# A nanobody against sigma-70 region 2

Target sequence: MRADAEREYVEYARAGVPRLQRLAYTLCGDAHRASDLVQNTLVKLYTRWHRIRTVEHLDAYVRKMLLRQFLIEQRNPCARIRLSREVSNGG

Starting nanobody sequence: QVQLVESGGGLVQPGGRLRLSCAASGFTFSIALVQWYRQSPGTERELVAAILNDGSLTDYGDSVKGRFTISRDNAKTTVYLEMNSLKPEDTATYYCSAIARGRQYWGRGTQVTVSS

Co-folded model of the target and the binder:
């Protein structure tokens, strides 16, 4: 990724994280699941940034990415890959 | 007590239209993600449509995209599904579901039958 495009991504992500975390928490009801959901969404956004940064209504697009990830995980618990961390934190 | 009550199902000819309603009570509707699912006998439930709490974002299953529209009226605590260009394959029991803070609630369902 070019340096100017990477700076744009970082600025967009940093400004958007609080709103994405509020949405994720509303859906998940759990802070750790919400943070994982946001992280997964931001990773997908980074890898696709060149295609996505010029879409019309970028904020809506990114919120849809988060919603779709949540719906996939809701129907398929195995898609959440964090079971080992939950066990180690269970003490 | 949480309640989700679907209505508007029925028998319709192929190419027809129906509007389903889901009236909600007993929880904070304004924070809920609301979804429509459907299920035919012998199959798993499939997601039809979803709408965020403020209506700002919708999503649809591939088989209904372009034909179905989800919307919500938070003042009436109601979600709608407009179904156009109905096909025999759309025949199913349609369920309203709401998710608020990780808790998922289900309605009893309403039958939609698309047949000549």
């Amino acid at each position: 990724m070019r340096a100017d495009a990477e700076r744009e991504y970082v600025e967009y992500a940093r400004a958007g994280v609080p709103r994405l975390q509020r949405l994720a928490y509303t859906l998940c009801g759990d802070a750790h699941r919400a943070s994982d959901l946001v992280q997964n969404t931001l990773v997908k956004l980074y890898t696709r940034w060149h295609r996505i940064r010029t879409v019309e209504h970028l904020d809506a697009y990114v919120r849809k990415m988060l919603l779709r990830q949540f719906l996939i995980e809701q129907r398929n618990p195995c898609a959440r890959i964090r079971l080992s961390r939950e066990v180690s934190n269970g003490g | 007590q949480v309640q989700l009550v679907e209505s508007g199902g029925g028998l319709v000819q192929p190419g027809g239209r129906l509007r389903l309603s889901c009236a909600a009570s007993g929880f904070t509707f304004s924070i809920a993600l609301v979804q429509w699912y459907r299920q035919s006998p012998g199959t798993e439930r499939e997601l039809v449509a979803a709408i965020l709490n403020d209506g700002s974002l919708t999503d649809y299953g591939d088989s209904v995209k372009g034909r179905f529209t989800i919307s919500r009226d938070n003042a009436k605590t109601t979600v709608y599904l407009e179904m156009n260009s109905l096909k025999p394959e759309d025949t199913a029991t349609y369920y309203c579901s709401a998710i608020a803070r990780g808790r998922q609630y289900w309605g009893r369902g309403t039958q939609v039958t698309v047949s000549s």

The target was sigma-70 region 2 from Micromonosporaceae, possibly one domain of a larger protein. The site comprised a helical stretch from Leu23 to Cys28, the loop residue Gly29, and a helical face from Ala60 to Gln74. All structures and effects on binding described here came from computation, not experiment. Each variant was built on the running best and compared with it. Replacements always refer to the nanobody, numbered sequentially rather than by an antibody scheme.

## Contacts across the three CDRs

The first variant changed threonine 58 to glutamine and aspartate 59 to methionine in CDR2. Thr58 had hydrogen-bonded through its backbone to target Lys64, and Asp59 had formed a salt bridge with target Arg68. The variant ranked far worse, and the model could not place it reliably. Losing the charge pair may have contributed, but neither replacement was tested alone.

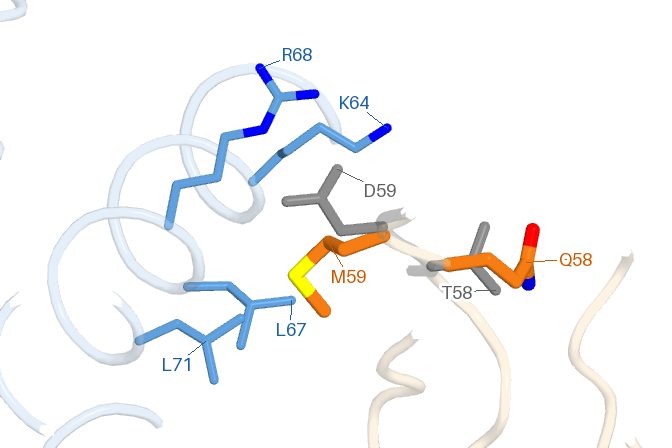
Gln58 and Met59 overlaid on the earlier pose near target Lys64 and Arg68, with old side chains gray, new ones orange and target residues blue. These views use one predicted model apiece and draw its polar contacts as dashes; some don't hold up in repeat predictions, and the text doesn't count them.

Next came leucine 33 to glycine, aspartate 54 to glutamine and arginine 101 to leucine. Leu33 had nestled against target Leu27, Leu67 and Phe70, Asp54 had grazed Arg63, and Arg101 had rested on Tyr25. This combination scored far below the start and gave no dependable complex. Stripping a side chain from that hydrophobic cluster was one plausible cause.

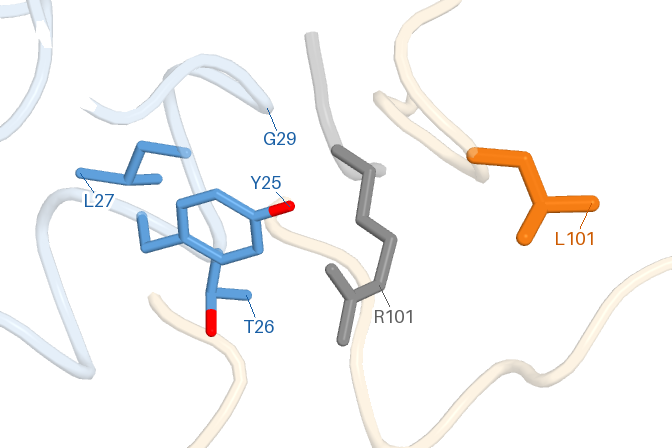
Arginine 101 to leucine, overlaid on the earlier pose near target Tyr25 and Thr26.

Another variant combined isoleucine 31 to tyrosine, leucine 33 to asparagine and glycine 102 to tyrosine. Besides Leu33's hydrophobic contacts, Ile31 had brushed target Thr26, and Gly102 had shared a backbone hydrogen bond with target Leu27. It underperformed badly in silico, and its placement was uncertain. A polar amide among nonpolar residues, or a ring replacing glycine, could have been responsible.

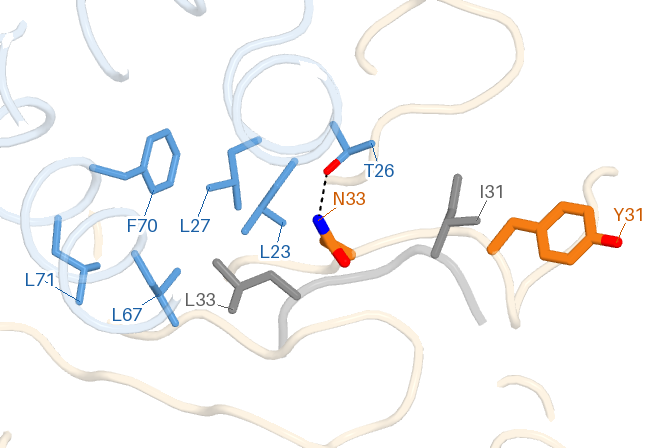
Isoleucine 31 to tyrosine and leucine 33 to asparagine, with target Thr26, Leu27, Leu67 and Phe70.

## The face around Leu67 and Phe70

Isoleucine 99 to threonine altered a CDR3 residue lying against target Phe70 and Gln74. It ranked better and became the running best. Thr99 kept the Phe70 contact and hydrogen-bonded to Gln74, while nanobody Asp59 and Gln104 gained packing against Lys64 and Gln74, respectively. A shorter branched side chain may have fitted more comfortably.

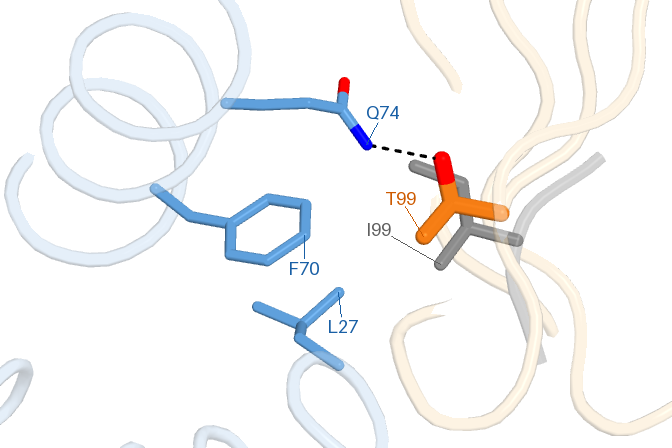
Isoleucine 99 to threonine, with target Leu27, Phe70 and Gln74.

Alanine 50 to phenylalanine was paired with aspartate 54 to glutamate. Ala50 had only skimmed target Leu71, and Asp54 by then lacked a consistent partner. The pair outperformed the running best in silico and was carried forward. Phe50 reached target Leu67, Arg68 and Leu71, and Glu54 grazed Arg63. The nanobody also repositioned, with Leu33 trading Phe70 for Leu71 and Ser56 losing its hydrogen bond to Arg63. Added hydrophobic coverage may have helped, though the replacements were not separated.

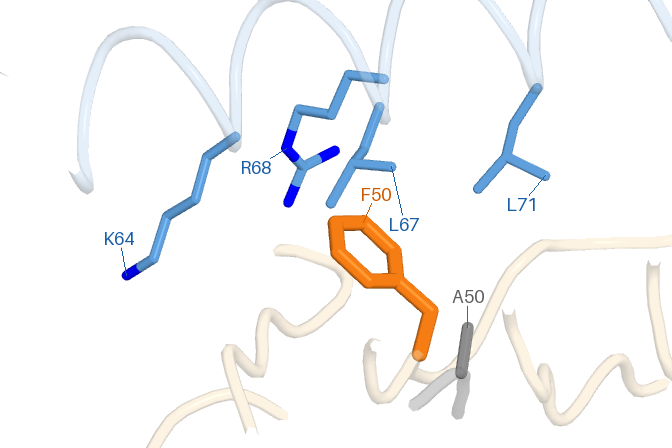
Alanine 50 to phenylalanine, with target Leu67, Arg68 and Leu71.

Those two positions then changed again, through phenylalanine 50 to tyrosine and glutamate 54 to leucine, alongside arginine 103 to glycine. Arg103 had no regular target partner. By the model, this variant was far less likely to bind, and no trustworthy arrangement emerged. Burying a hydroxyl near the target's leucines might have been costly, but the cause remained unresolved.

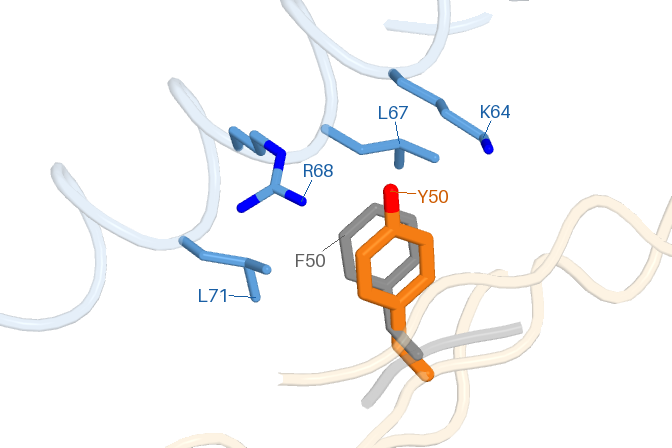
Phenylalanine 50 to tyrosine, with target Leu67, Arg68 and Leu71.

Threonine 99 to valine exchanged a hydroxyl for a methyl at a residue now touching target Leu27 and Phe70. The variant scored level with the running best and was not kept. Valine made the same contacts, suggesting that shape mattered more than the hydroxyl in this pose.

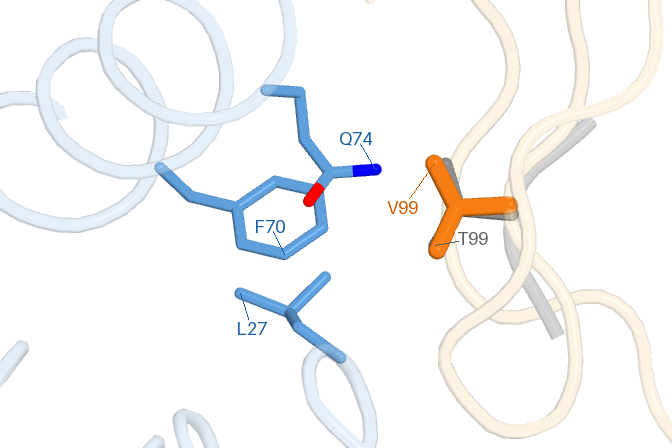
Threonine 99 to valine, with target Leu27, Phe70 and Gln74.

## CDR2 and its neighbours

Leucine 52 to valine shortened a side chain that spanned target Leu23 and Leu67. It ranked far worse. Val52 retained only Leu67, nanobody Leu33 moved from Leu71 to Phe70, and Phe50 lost Arg68. Leucine's reach was probably needed to bridge the two helical stretches.

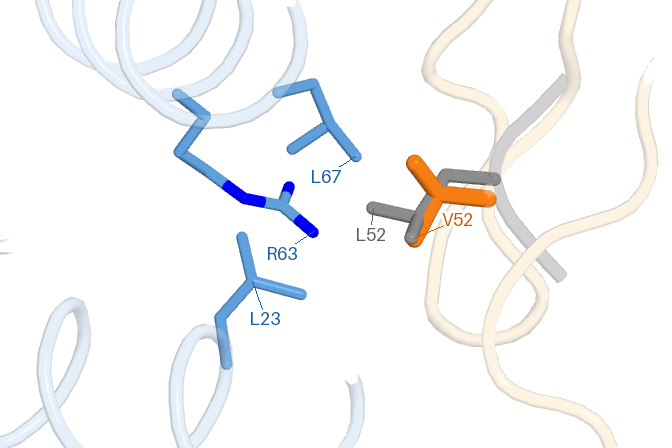
Leucine 52 to valine, with target Leu23, Arg63 and Leu67.

Asparagine 53 to leucine accompanied leucine 57 to isoleucine. Asn53 had made no lasting target contact, whereas Leu57 had lain along Ala60, Arg63 and Lys64. The variant scored below the running best. Leu53 found no partner and Ile57 lost Ala60, although nanobody Leu33 and Gln104 gained contacts. A hydrophobic side chain left unpartnered at 53 may have been a liability.

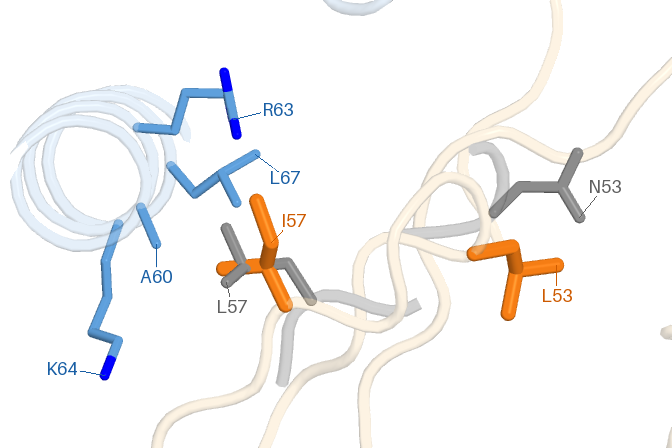
Asparagine 53 to leucine and leucine 57 to isoleucine, with target Ala60, Arg63 and Lys64.

The following variant combined phenylalanine 50 to alanine, leucine 57 to isoleucine and threonine 99 to valine. Phe50 had covered target Leu67, Arg68 and Leu71; Leu57 had met Ala60, Arg63 and Lys64; and Thr99 had touched Leu27 and Phe70. It ranked better, becoming the running best. Ala50 kept only Leu71, Ile57 kept Ala60 and Lys64, and Val99 kept both partners. As the nanobody resettled, its Leu33 returned from Leu71 to Phe70, its Tyr60 lost a backbone hydrogen bond to Arg68, and its Gln35 and Tyr37 hydrogen-bonded to Gln74. The gain seemed to reflect the new fit as a whole.

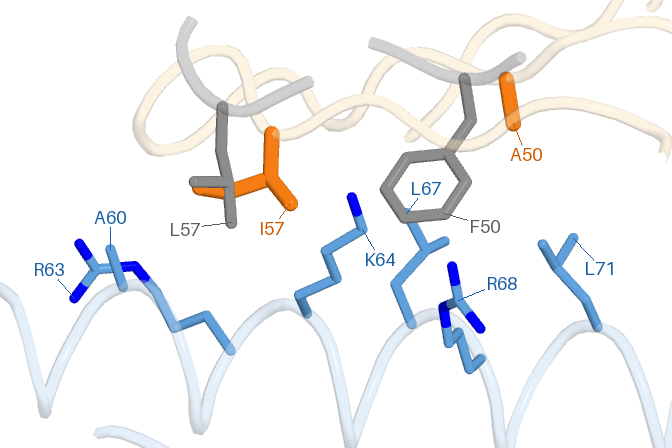
Phenylalanine 50 to alanine and leucine 57 to isoleucine, with target Ala60, Lys64, Leu67 and Leu71.

## The rim of the site, from Gly29 to Arg68

Alanine 32 to threonine enlarged a CDR1 residue resting against target Thr26 and Leu27. The ranking was essentially unchanged, so alanine stayed. Thr32 and the backbone of nanobody Gly102 both hydrogen-bonded to Thr26, but nanobody Leu52 lost Leu27, perhaps cancelling the benefit.

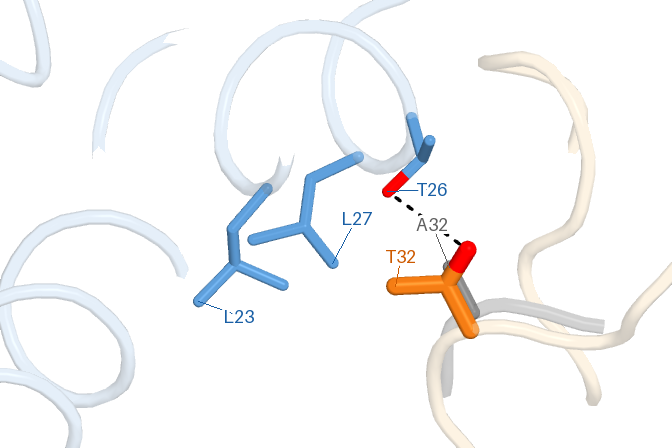
Alanine 32 to threonine, with target Leu23, Thr26 and Leu27.

Alanine 50 to valine, arginine 101 to lysine and glycine 102 to alanine were made together. Ala50 had contacted target Leu71, Arg101 had brushed Thr26 and Gly29, and Gly102 had skimmed Thr26 through Gly29. The variant fell far below the running best. Val50 switched to Leu67, which nanobody Leu33 and Leu52 both lost; Lys101 grazed Thr26; and Ala102 pressed against Gly29. Crowding at 50 or 102 may have disturbed the hydrophobic centre.

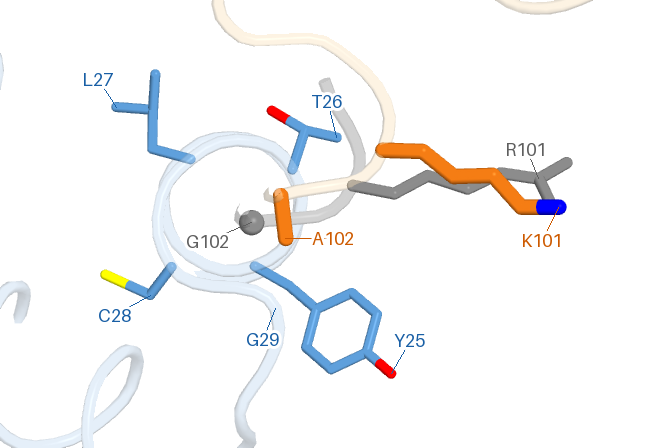
Arginine 101 to lysine and glycine 102 to alanine, with target Tyr25 through Gly29.

Glutamate 54 to tryptophan replaced a residue that now lay against target Leu23 and Arg63. It underperformed in silico. Trp54 held Leu23 but lost Arg63, whose positive charge probably suited an acidic neighbour better.

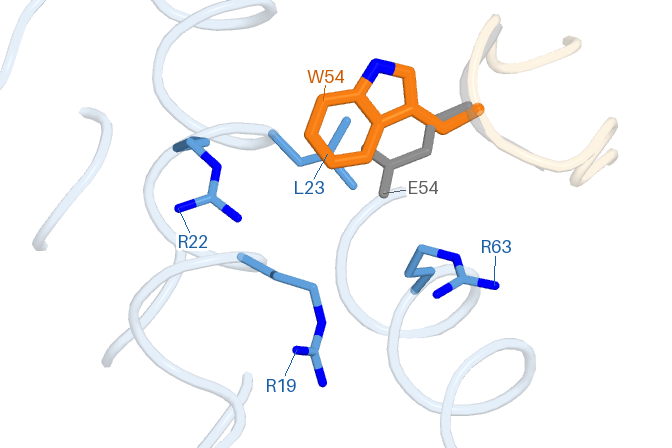
Glutamate 54 to tryptophan, with target Arg19, Arg22, Leu23 and Arg63.

Isoleucine 57 to glutamine came with aspartate 59 to tyrosine. Ile57 had touched target Ala60 and Lys64, and Asp59 still paired with Arg68. The result was roughly a tie, and the running best stood. Gln57 kept both contacts and hydrogen-bonded to Arg63, while Tyr59 leaned on Leu71. The salt bridge and Thr58's backbone bond disappeared, but so did a potentially repulsive approach between nanobody Lys65 and target Arg68. Gains and losses apparently balanced.

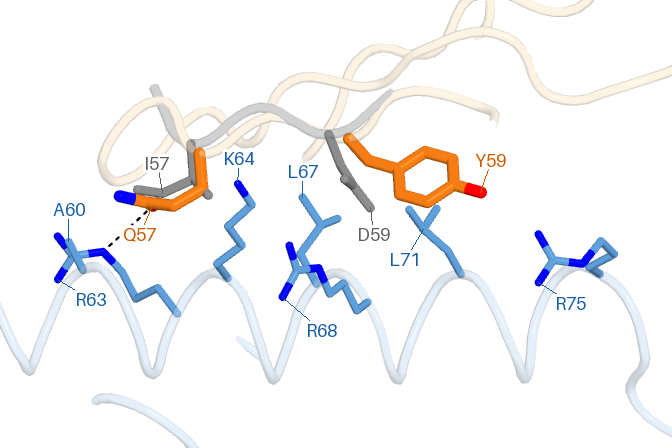
Isoleucine 57 to glutamine and aspartate 59 to tyrosine, with target Arg63, Lys64, Arg68 and Leu71.

Glycine 102 to serine added a small side chain where CDR3 ran lightly along target Thr26 through Gly29. The model judged it far less likely to bind. Ser102 sat against Gly29, with no other contact changes noted. Either space was too tight or the loop needed glycine's backbone freedom.

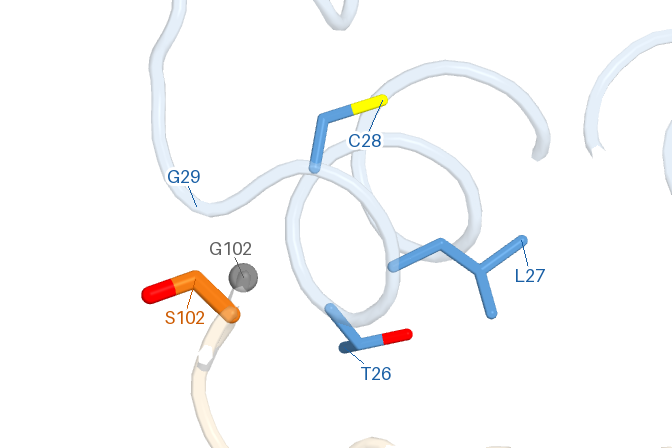
Glycine 102 to serine, with target Thr26 through Gly29.

Arginine 101 to lysine, on its own, preserved the charge of a residue brushing target Thr26 and Gly29. It ranked about equally and was not adopted. Lys101 formed a backbone hydrogen bond with Thr26. This tolerance suggested that the earlier drop involving Lys101 came from the accompanying replacements.

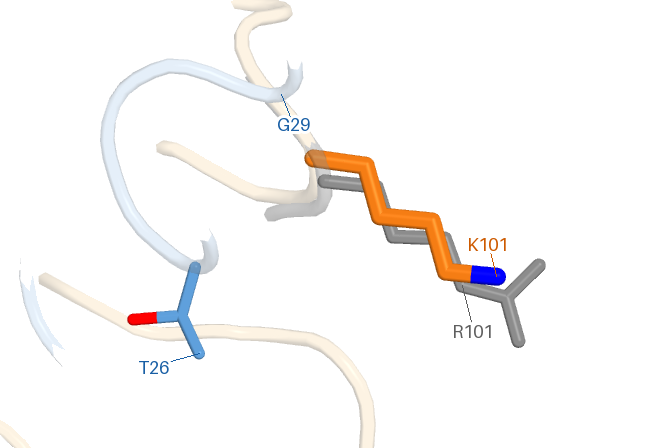
Arginine 101 to lysine, with target Thr26 and Gly29.

Aspartate 59 to tryptophan and glycine 102 to methionine altered the partner of target Arg68 and the residue skirting Thr26 through Gly29. The variant scored far below the running best. Trp59 lay against Leu71 without the salt bridge, and Met102 met Gly29. Since serine alone at 102 had been so damaging, methionine was the likelier culprit.

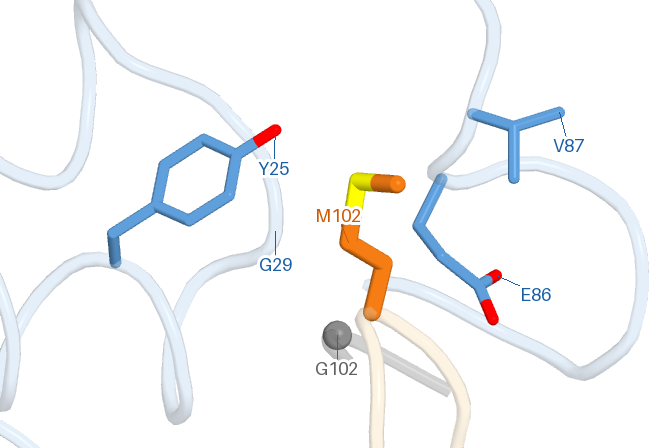
Glycine 102 to methionine, with the old binder overlaid on the new pose near target Tyr25, Gly29, Glu86 and Val87.

## What the target wants from a binder

The best design overall carried Glu54, Ile57 and Val99 as its only differences from the start. It ranked far better than the starting nanobody, with a confidently predicted interface.

Final sequence: QVQLVESGGGLVQPGGRLRLSCAASGFTFSIALVQWYRQSPGTERELVAAILNEGSITDYGDSVKGRFTISRDNAKTTVYLEMNSLKPEDTATYYCSAVARGRQYWGRGTQVTVSS

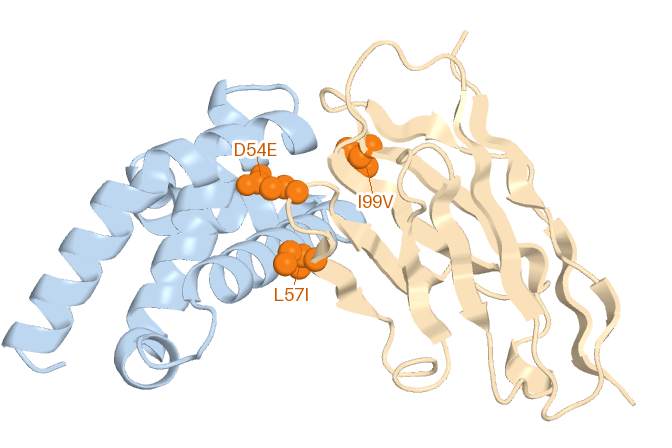
The final complex, with the target pale blue, the nanobody pale orange and side chains differing from the start as orange spheres.

The predictions favored a hydrophobic centre, with nanobody Leu33 and Leu52 covering target Leu23, Leu27, Leu67 and Phe70, and a compact valine or threonine at 99. Position 50, facing Leu71, accommodated alanine or phenylalanine depending on its neighbours and the pose.

Around that centre, the preferred design placed Glu54 beside target Arg63, Ile57 against Ala60 and Lys64, Thr58's backbone against Lys64, and the hydrogen-bonding Gln35 and Tyr37 at Gln74. Asp59 paired with Arg68, although tyrosine was tolerated there alongside Gln57.

The predictions argued most clearly against shortening Leu52 or adding a side chain at Gly102, and also against tryptophan at 54. Glycine or asparagine at 33 looked unfavorable too, though only in combination with other replacements.